Engineer: The target is ribulose-phosphate 3-epimerase, a pentose phosphate pathway enzyme, and the binder is a nanobody.

Target: MLIAPSMLSSDFSTLGEETARMERAGADWIHLDVMDAHFVPNLTFGAPIVGAIRPYTKLPFDVHLMISEPLRYVDDFLKAGADIISFHLEAESSVHETIRAIRAGGAKPAVALKPKTPVEAVLPFLDDLDMVLVMTVEPGFGGQSFMAPMMDKVRTLKAHGAFVEVDGGINPQTAVAAKEAGVDVCVAGTSVFHAPDAAKAIATLREGKGVVL

Starting nanobody: QVQLVESGGGLVQAGGSLRLSCAASRRGSLILYTAWFRQAPGKEREFVAKIEVLSGRATYGDSVKGRFTISRDKGKNTVYLQMDSLKPEDTAVYYCAASNSVDAGYSEEDFAYWGQGTQVTVSS

The two are predicted to dock like this:
């Protein structure tokens, strides 16, 4: 199981060094949450920030677009060095056109699902996608608890041969549930950035066996 | 399900060059690593090169270091093996292999998906 630290939980005043620190700690991907204050009630950062941190690591950039019109901005994130671009099924852009734009620019297209969106809605697109991102919290808010029922979506997607990422409420205990469901990538924020030892935190999550307290 | 198709094999004189291609003909799952293996007549399958598809980071077997280059075209979902300064000892069937496991090393068992192979023959 791969671990992708969400830079949203990092120290933004030293974002480049925080990115390099995650690579040294043994992270697999760097997860970058982009919010536009329209699709979700929060505003984070855009392609200029992604581009500014690109030189600090060789790790893949896993860019998560929580924005109303992802197709309009795909080229900016490609130029910024995104390796995987996920966009929401619930967004206003054409799904097929957005997939084509991402792939044509050399990145891997992925689709994200909000908790209330049924997994059946993404099934027609699976052959055109490299990954599905199953949200385990409502996007746009921090500090939410992992929604265990979303693992049923993961099991359905894995049965169709999909590569599956989960994002929201990942800690040593919920990583067990994710691993058991067949999750390929876990996005983790505070459980990595607020741990005394980020390398140990990442290793614990990757194993998906929990923590003895 | 991932299917891999190799191309670019053939006959070449020693000191010549060939470029092999490996295309993933189906989507629906992310591939993390693509590798080339080879098998000469009467020998076991040997690791040649591996690439991390997302980063482009490459690793090479000792017998091909400095002569072979593995690369990818992100837009075409294709991996290449540029083979320069070819020797008769490079004569083999070349296989493309893929894995979606972060733990994929240099062994055949680390790779879940395989092409059918393409013949490379280097004449002296």
């Amino acid at each position: 199981m791969l671990i992708a630290p969400s830079m949203l939980s990092s120290d933004f005043s030293t974002l480049g060094e925080e990115t390099a620190r995650m690579e040294r700690a043994g992270a697999d991907w760097i997860h970058l949450d982009v919010m536009d204050a329209h699709f979700v009630p929060n505003l984070t950062f855009g392609a200029p920030i992604v581009g500014a941190i690109r030189p600090y690591t060789k790790l893949p950039f896993d860019v998560h677009l929580m924005i109303s019109e992802p197709l309009r901005y795909v080229d900016d994130f490609l130029k910024a060095g995104a390796d995987i671009i996920s966009f929401h099924l619930e967004a206003e852009s054409s799904v097929h056109e957005t997939i084509r734009a991402i792939r044509a620019g050399g990145a891997k297209p992925a689709v994200a699902l909000k908790p209330k969106t049924p997994v059946e809605a993404v099934l027609p697109f699976l052959d055109d996608l490299d990954m599905v991102l199953v949200m385990t919290v409502e996007p746009g808010f921090g500090g939410q608890s992992f929604m265990a029922p979303m693992m049923d979506k993961v099991r359905t997607l894995k049965a169709h041969g999909a590569f599956v990422e989960v994002d929201g409420g990942i800690n040593p205990q919920t990583a067990v549930a994710a691993k058991e469901a067949g999750v390929d990538v876990c996005v983790a924020g505070t459980s990595v950035f607020h741990a005394p030892d980020a390398a140990k935190a990442i290793a614990t999550l990757r194993e998906g066996k929990g923590v003895v307290l | 399900q991932v299917q891999l198709v190799e191309s670019g094999g053939g006959l070449v004189q020693a000191g010549g060059s060939l470029r092999l291609s490996c295309a993933a003909s189906r989507r629906g799952s992310l591939i993390l690593y693509t590798a080339w293996f080879r098998q000469a007549p009467g020998k076991e399958r040997e690791f040649v090169a591996k690439i991390e598809v997302l980063s482009g980071r490459a690793t090479y077997g000792d017998s091909v270091k400095g002569r072979f280059t593995i690369s990818r075209d992100k837009g075409k979902n294709t991996v290449y093996l540029q083979m320069d300064s070819l020797k008769p000892e490079d004569t083999a069937v070349y296989y493309c292999a893929a894995s979606n496991s972060v733990d994929a090393g240099y062994s055949e068992e680390d790779f879940a998906y395989w092409g059918q192979g393409t013949q490379v023959t280097v004449s002296s």

What is the site like?

Analyst: It spans strands and loops, where the target's hydrophobic Trp29, Pro60, Ile84 and Phe163 lie among charged Asp83, Lys108 and Asp130. Numbering is sequential along each chain, not by antibody convention. All structures and binding effects here are computed, not measured.

Engineer: Call the best design so far the template. Does Leu30→Met, in CDR1, hurt binding?

Analyst: No, it is predicted to help, and this becomes the template. Leucine rests against the target's Trp29, Lys108, Asp130 and Phe163, with a backbone hydrogen bond to Asp130. Methionine loses that bond and the Trp29 contact, so the contacts don't explain the gain.

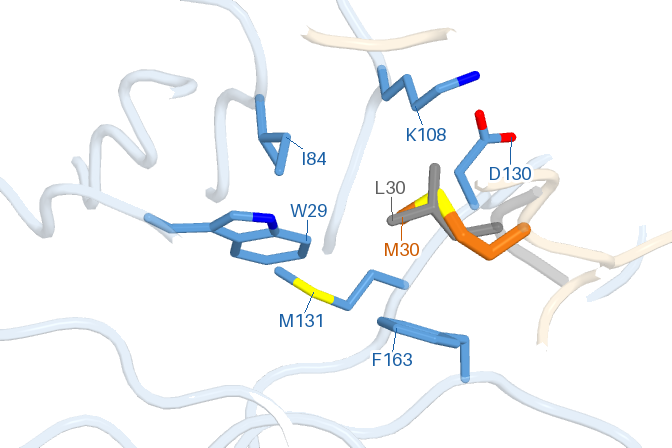
Leu30→Met, old side chain gray and new orange, with target residues including Lys108, Asp130 and Phe163 in blue. Dashes in these pictures mark polar contacts in a single prediction; the description keeps to bonds found in a majority of the models.

Engineer: Is binding lost with Arg26→Asn, in CDR1?

Analyst: No, predicted binding is about the same, and the template stays. Arginine forms a salt bridge with the target's Asp130 but sits near its Arg103. Asparagine only grazes both, so losing an attraction and a repulsion may cancel out.

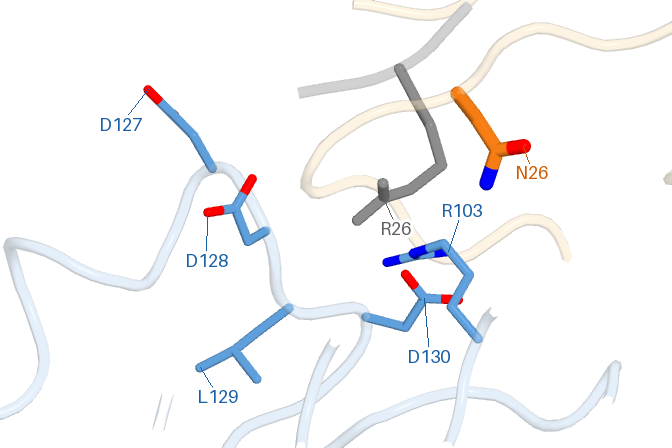
Arg26→Asn beside target Arg103 and Asp130.

Engineer: Is binding diminished with Ser29→Glu, Met30→Phe, Leu54→Asp and Val102→Ile, across all three CDRs?

Analyst: Yes, predicted binding is greatly diminished, and no reliable pose emerges. The template's Leu54, in CDR2, nestles against the target's Trp29, Pro60, Ile84 and Lys108. Burying a charge there could be costly, but four swaps share the blame.

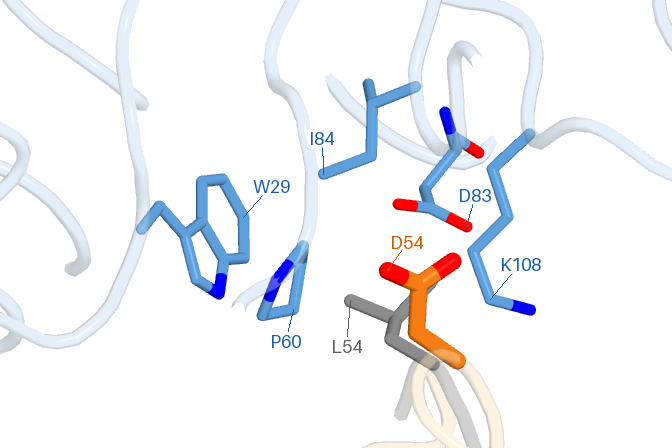
Leu54→Asp, overlaid on the template's pose, with target Trp29, Pro60 and Ile84.

Engineer: Would Met30→Leu, with Glu52→Ile in CDR2 and Ser101→Asp and Ser107→Arg in CDR3, disrupt binding?

Analyst: Yes, severely in the prediction, leaving no dependable pose. Leu30 merely restores the starting residue, which implicates the other swaps. Yet none of those positions steadily touches the target in the template, so the cause is unclear.

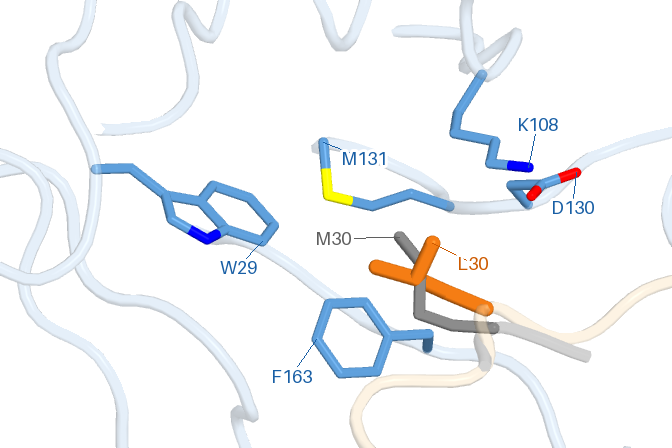
Met30→Leu near target Lys108, Asp130 and Phe163.

Engineer: How does Ser55→Leu, in CDR2, affect the favourability of binding?

Analyst: It is predicted to go down. Serine skims the target's Lys58 and Pro60, while leucine presses on Leu59 and Pro60. The binder's Met30 picks up the Trp29 contact and Asp130 backbone bond, but its Leu54 loses target Ile84. Disturbing that neighbour may outweigh the added contacts.

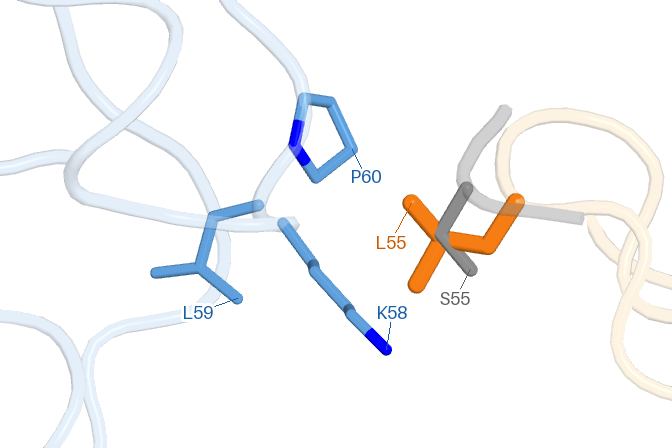
Ser55→Leu beside target Lys58, Leu59 and Pro60.

Engineer: Does combining Gly28→Pro, Met30→Val, Ser55→Thr and Tyr106→Asp hurt binding?

Analyst: Yes, predicted binding suffers badly, and the binder's placement is uncertain. The template's Gly28 hydrogen-bonds to target Asp127, backbone to backbone. Proline might distort that stretch of CDR1, and valine has less reach than methionine, but no swap is isolated.

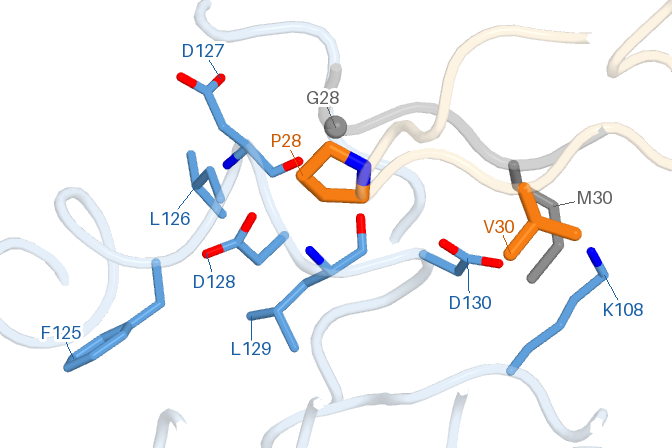
Met30→Val and Gly28→Pro, overlaid on the template's pose, with target Lys108, Asp127 and Asp130.

Engineer: Is binding lost with Leu32→Val in CDR1, Val53→Asp in CDR2, and Asp103→Glu and Tyr106→Asp in CDR3?

Analyst: No, a gain is predicted, and all four enter the template. Asp53 forms a salt bridge with target Lys108, which valine hardly reached. Glu103, one carbon longer than aspartate, gains a hydrogen bond to the backbone of target Met1. Position 32 still leans on target Phe163, and 106 still has no steady partner. The new polar contacts plausibly help, though neither can be credited alone.

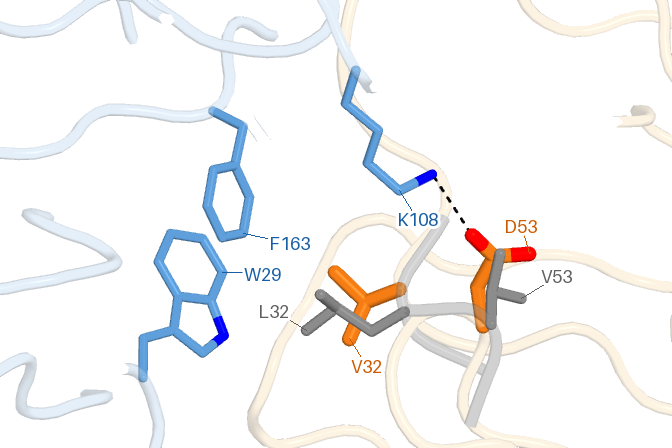
Leu32→Val and Val53→Asp with target Trp29, Lys108 and Phe163.

Engineer: Is binding diminished with Ser29→Gly in CDR1 and Asn100→Gln in CDR3?

Analyst: No, modelled binding is enhanced, and both are carried forward. Position 29 trades a hydrogen bond to target Gly161's backbone for a backbone pairing with Leu129. Position 100 brushes target Gly161 and Phe163 before, and only Phe163 after. Glycine's flexibility may let the loop settle, but the two effects aren't separated.

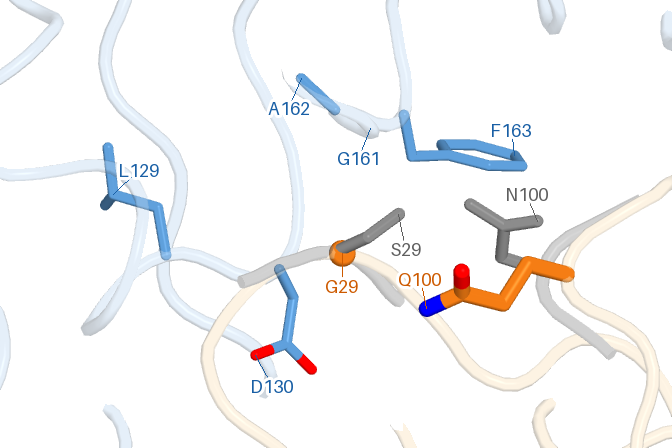
Ser29→Gly and Asn100→Gln with target Leu129, Gly161 and Phe163.

Engineer: Would Met30→Asp disrupt binding?

Analyst: Yes, a large loss is predicted. Aspartate still touches the target's Lys108 and Phe163, even forming a salt bridge with the lysine. But it puts negative charge beside target Asp130, where methionine simply packed. Repulsion and the cost of shedding water probably outweigh the bridge.

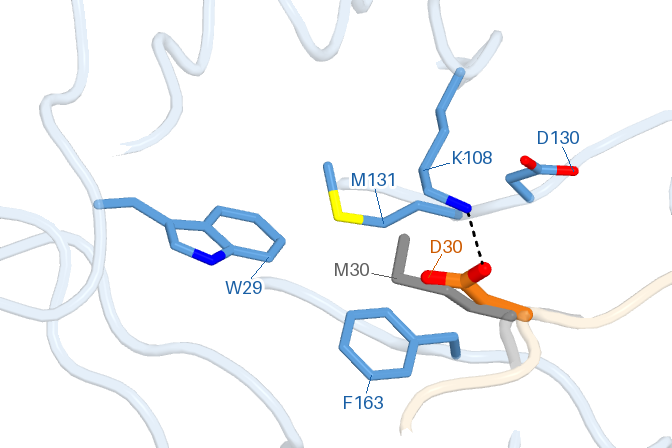
Met30→Asp among target Lys108, Asp130 and Phe163.

Engineer: How does Arg27→Lys, in CDR1, affect favourability?

Analyst: It is essentially unaffected in the prediction, so the template keeps arginine. Both lie against target Asp127, suggesting that either long, positive side chain serves.

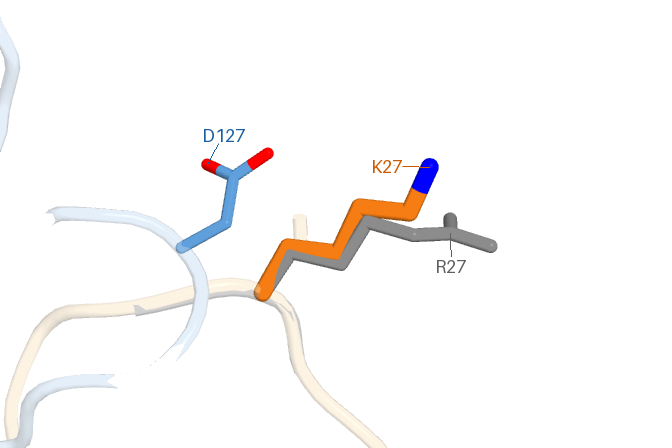
Arg27→Lys beside target Asp127.

Engineer: Does Leu54→Ser hurt binding?

Analyst: Yes, predicted binding falls sharply, with no trustworthy pose. Small, polar serine presumably cannot replace leucine's packing against the target's Trp29, Pro60, Ile84 and Lys108. As a lone swap, it ties the loss to position 54.

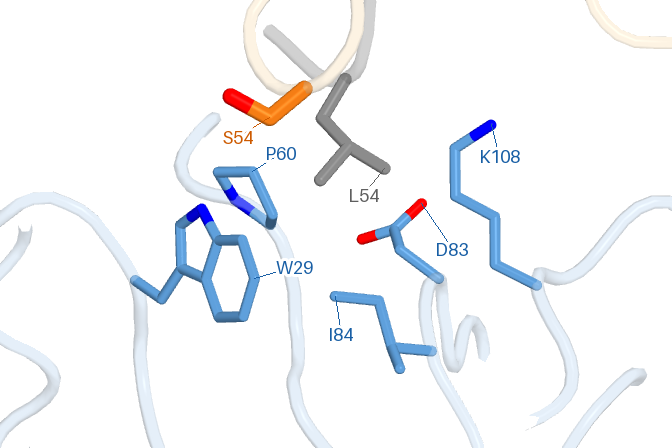
Leu54→Ser, overlaid on the template's pose, with target Trp29, Pro60 and Ile84.

Engineer: Is binding lost with Gly29→Phe, Val32→Lys, Leu54→Ile and Glu103→Leu?

Analyst: Yes, predicted binding declines steeply, and the pose is unresolved. In the template, positions 29 and 103 hydrogen-bond to the target's backbone, while 32 and 54 cover hydrophobic surface. Any of these could suffer, so isoleucine alone can't be judged.

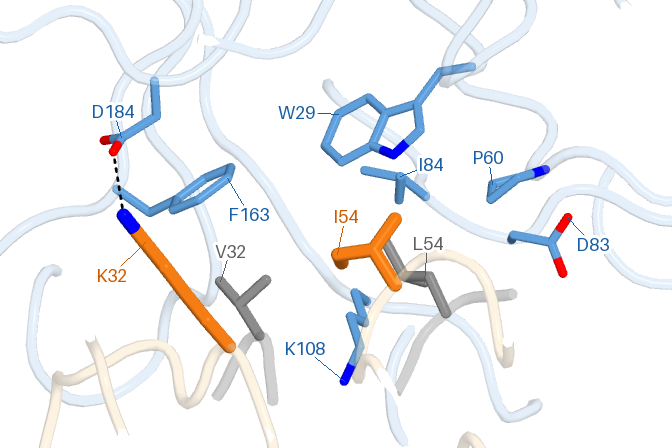
Leu54→Ile and Val32→Lys with target Trp29, Ile84 and Phe163.

Engineer: Is binding diminished with Arg27→Asn and Glu103→Trp?

Analyst: Yes, the computed drop is large. Asparagine scarcely reaches target Asp127, where arginine packed. Tryptophan lies on target Met1 but gives up glutamate's hydrogen bond. Either loss could matter.

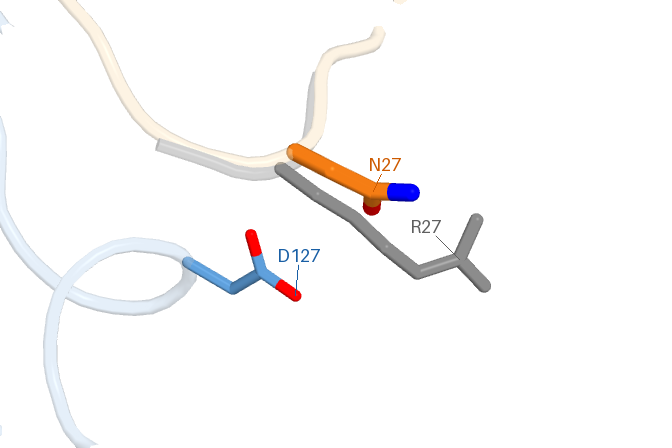
Arg27→Asn beside target Asp127.

Engineer: Would Glu103→Met alone disrupt binding?

Analyst: Yes, it is expected to weaken it. Methionine is similarly long but loses the bond to target Met1's backbone and only grazes that residue. This suggests that the carboxylate matters, beyond length alone.

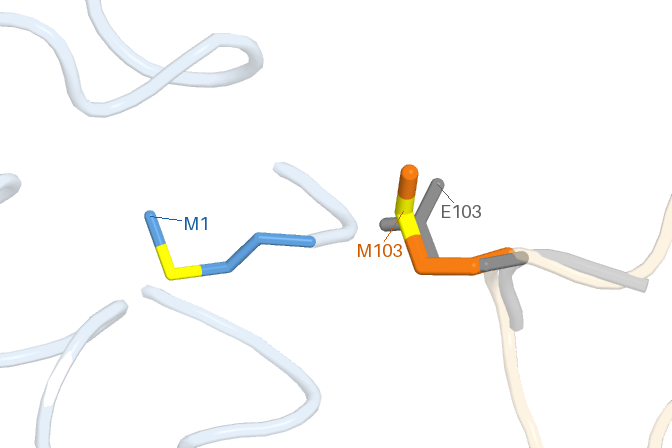
Glu103→Met beside target Met1.

Engineer: How does Gly28→Tyr affect favourability?

Analyst: It goes down in the prediction. Tyrosine touches the target's Leu126, Asp127, His160 and Gly161 and hydrogen-bonds to His160's backbone, but glycine's backbone bond to Asp127 disappears. A close backbone fit may be worth more here than extra surface.

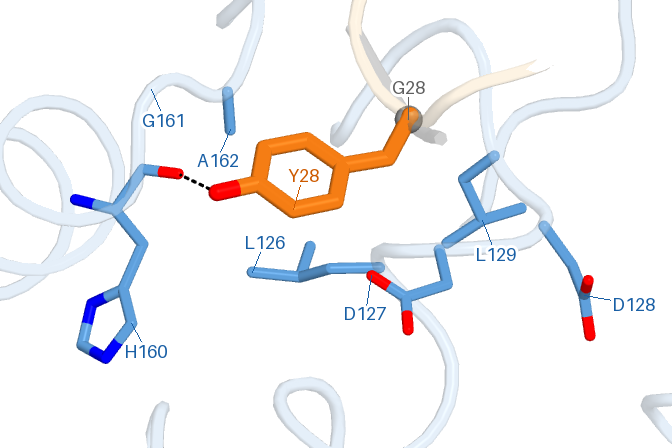
Gly28→Tyr among target Leu126, Asp127, His160 and Gly161.

Engineer: Which design is best overall?

Analyst: The one carrying Ser29→Gly, Leu30→Met, Leu32→Val, Val53→Asp, Asn100→Gln, Asp103→Glu and Tyr106→Asp. It is predicted to bind far better than the start, with a confidently modelled interface.

Its sequence: QVQLVESGGGLVQAGGSLRLSCAASRRGGMIVYTAWFRQAPGKEREFVAKIEDLSGRATYGDSVKGRFTISRDKGKNTVYLQMDSLKPEDTAVYYCAASQSVEAGDSEEDFAYWGQGTQVTVSS

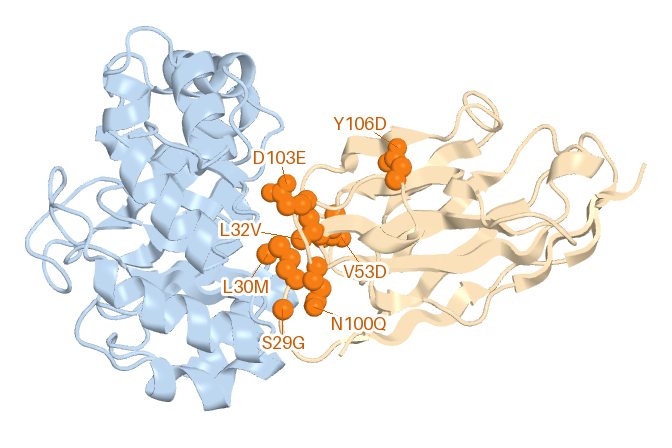
The whole final complex, target pale blue and binder pale orange, with side chains that differ from the start as orange spheres.

Engineer: What does this target want from a binder?

Analyst: The predictions favour a hydrophobic centre: binder Leu54 against the target's Trp29, Pro60 and Ile84, and binder Met30, Val32 and Val102 around its Phe163. In CDR1, they favour glycines at 28 and 29, pairing with the backbone of target Asp127 and Leu129, and a long, positive side chain at 27. Polar contacts complete the interface, with binder Asp53, Lys74 and Glu103 meeting the target's Lys108, Asp83 and Met1 backbone respectively.

They argue against negative charge at 30, a small polar residue at 54, bulk at 28 or 55, and a hydrophobic replacement for Glu103. Extra contacts appear not to pay when they displace existing packing or backbone bonds.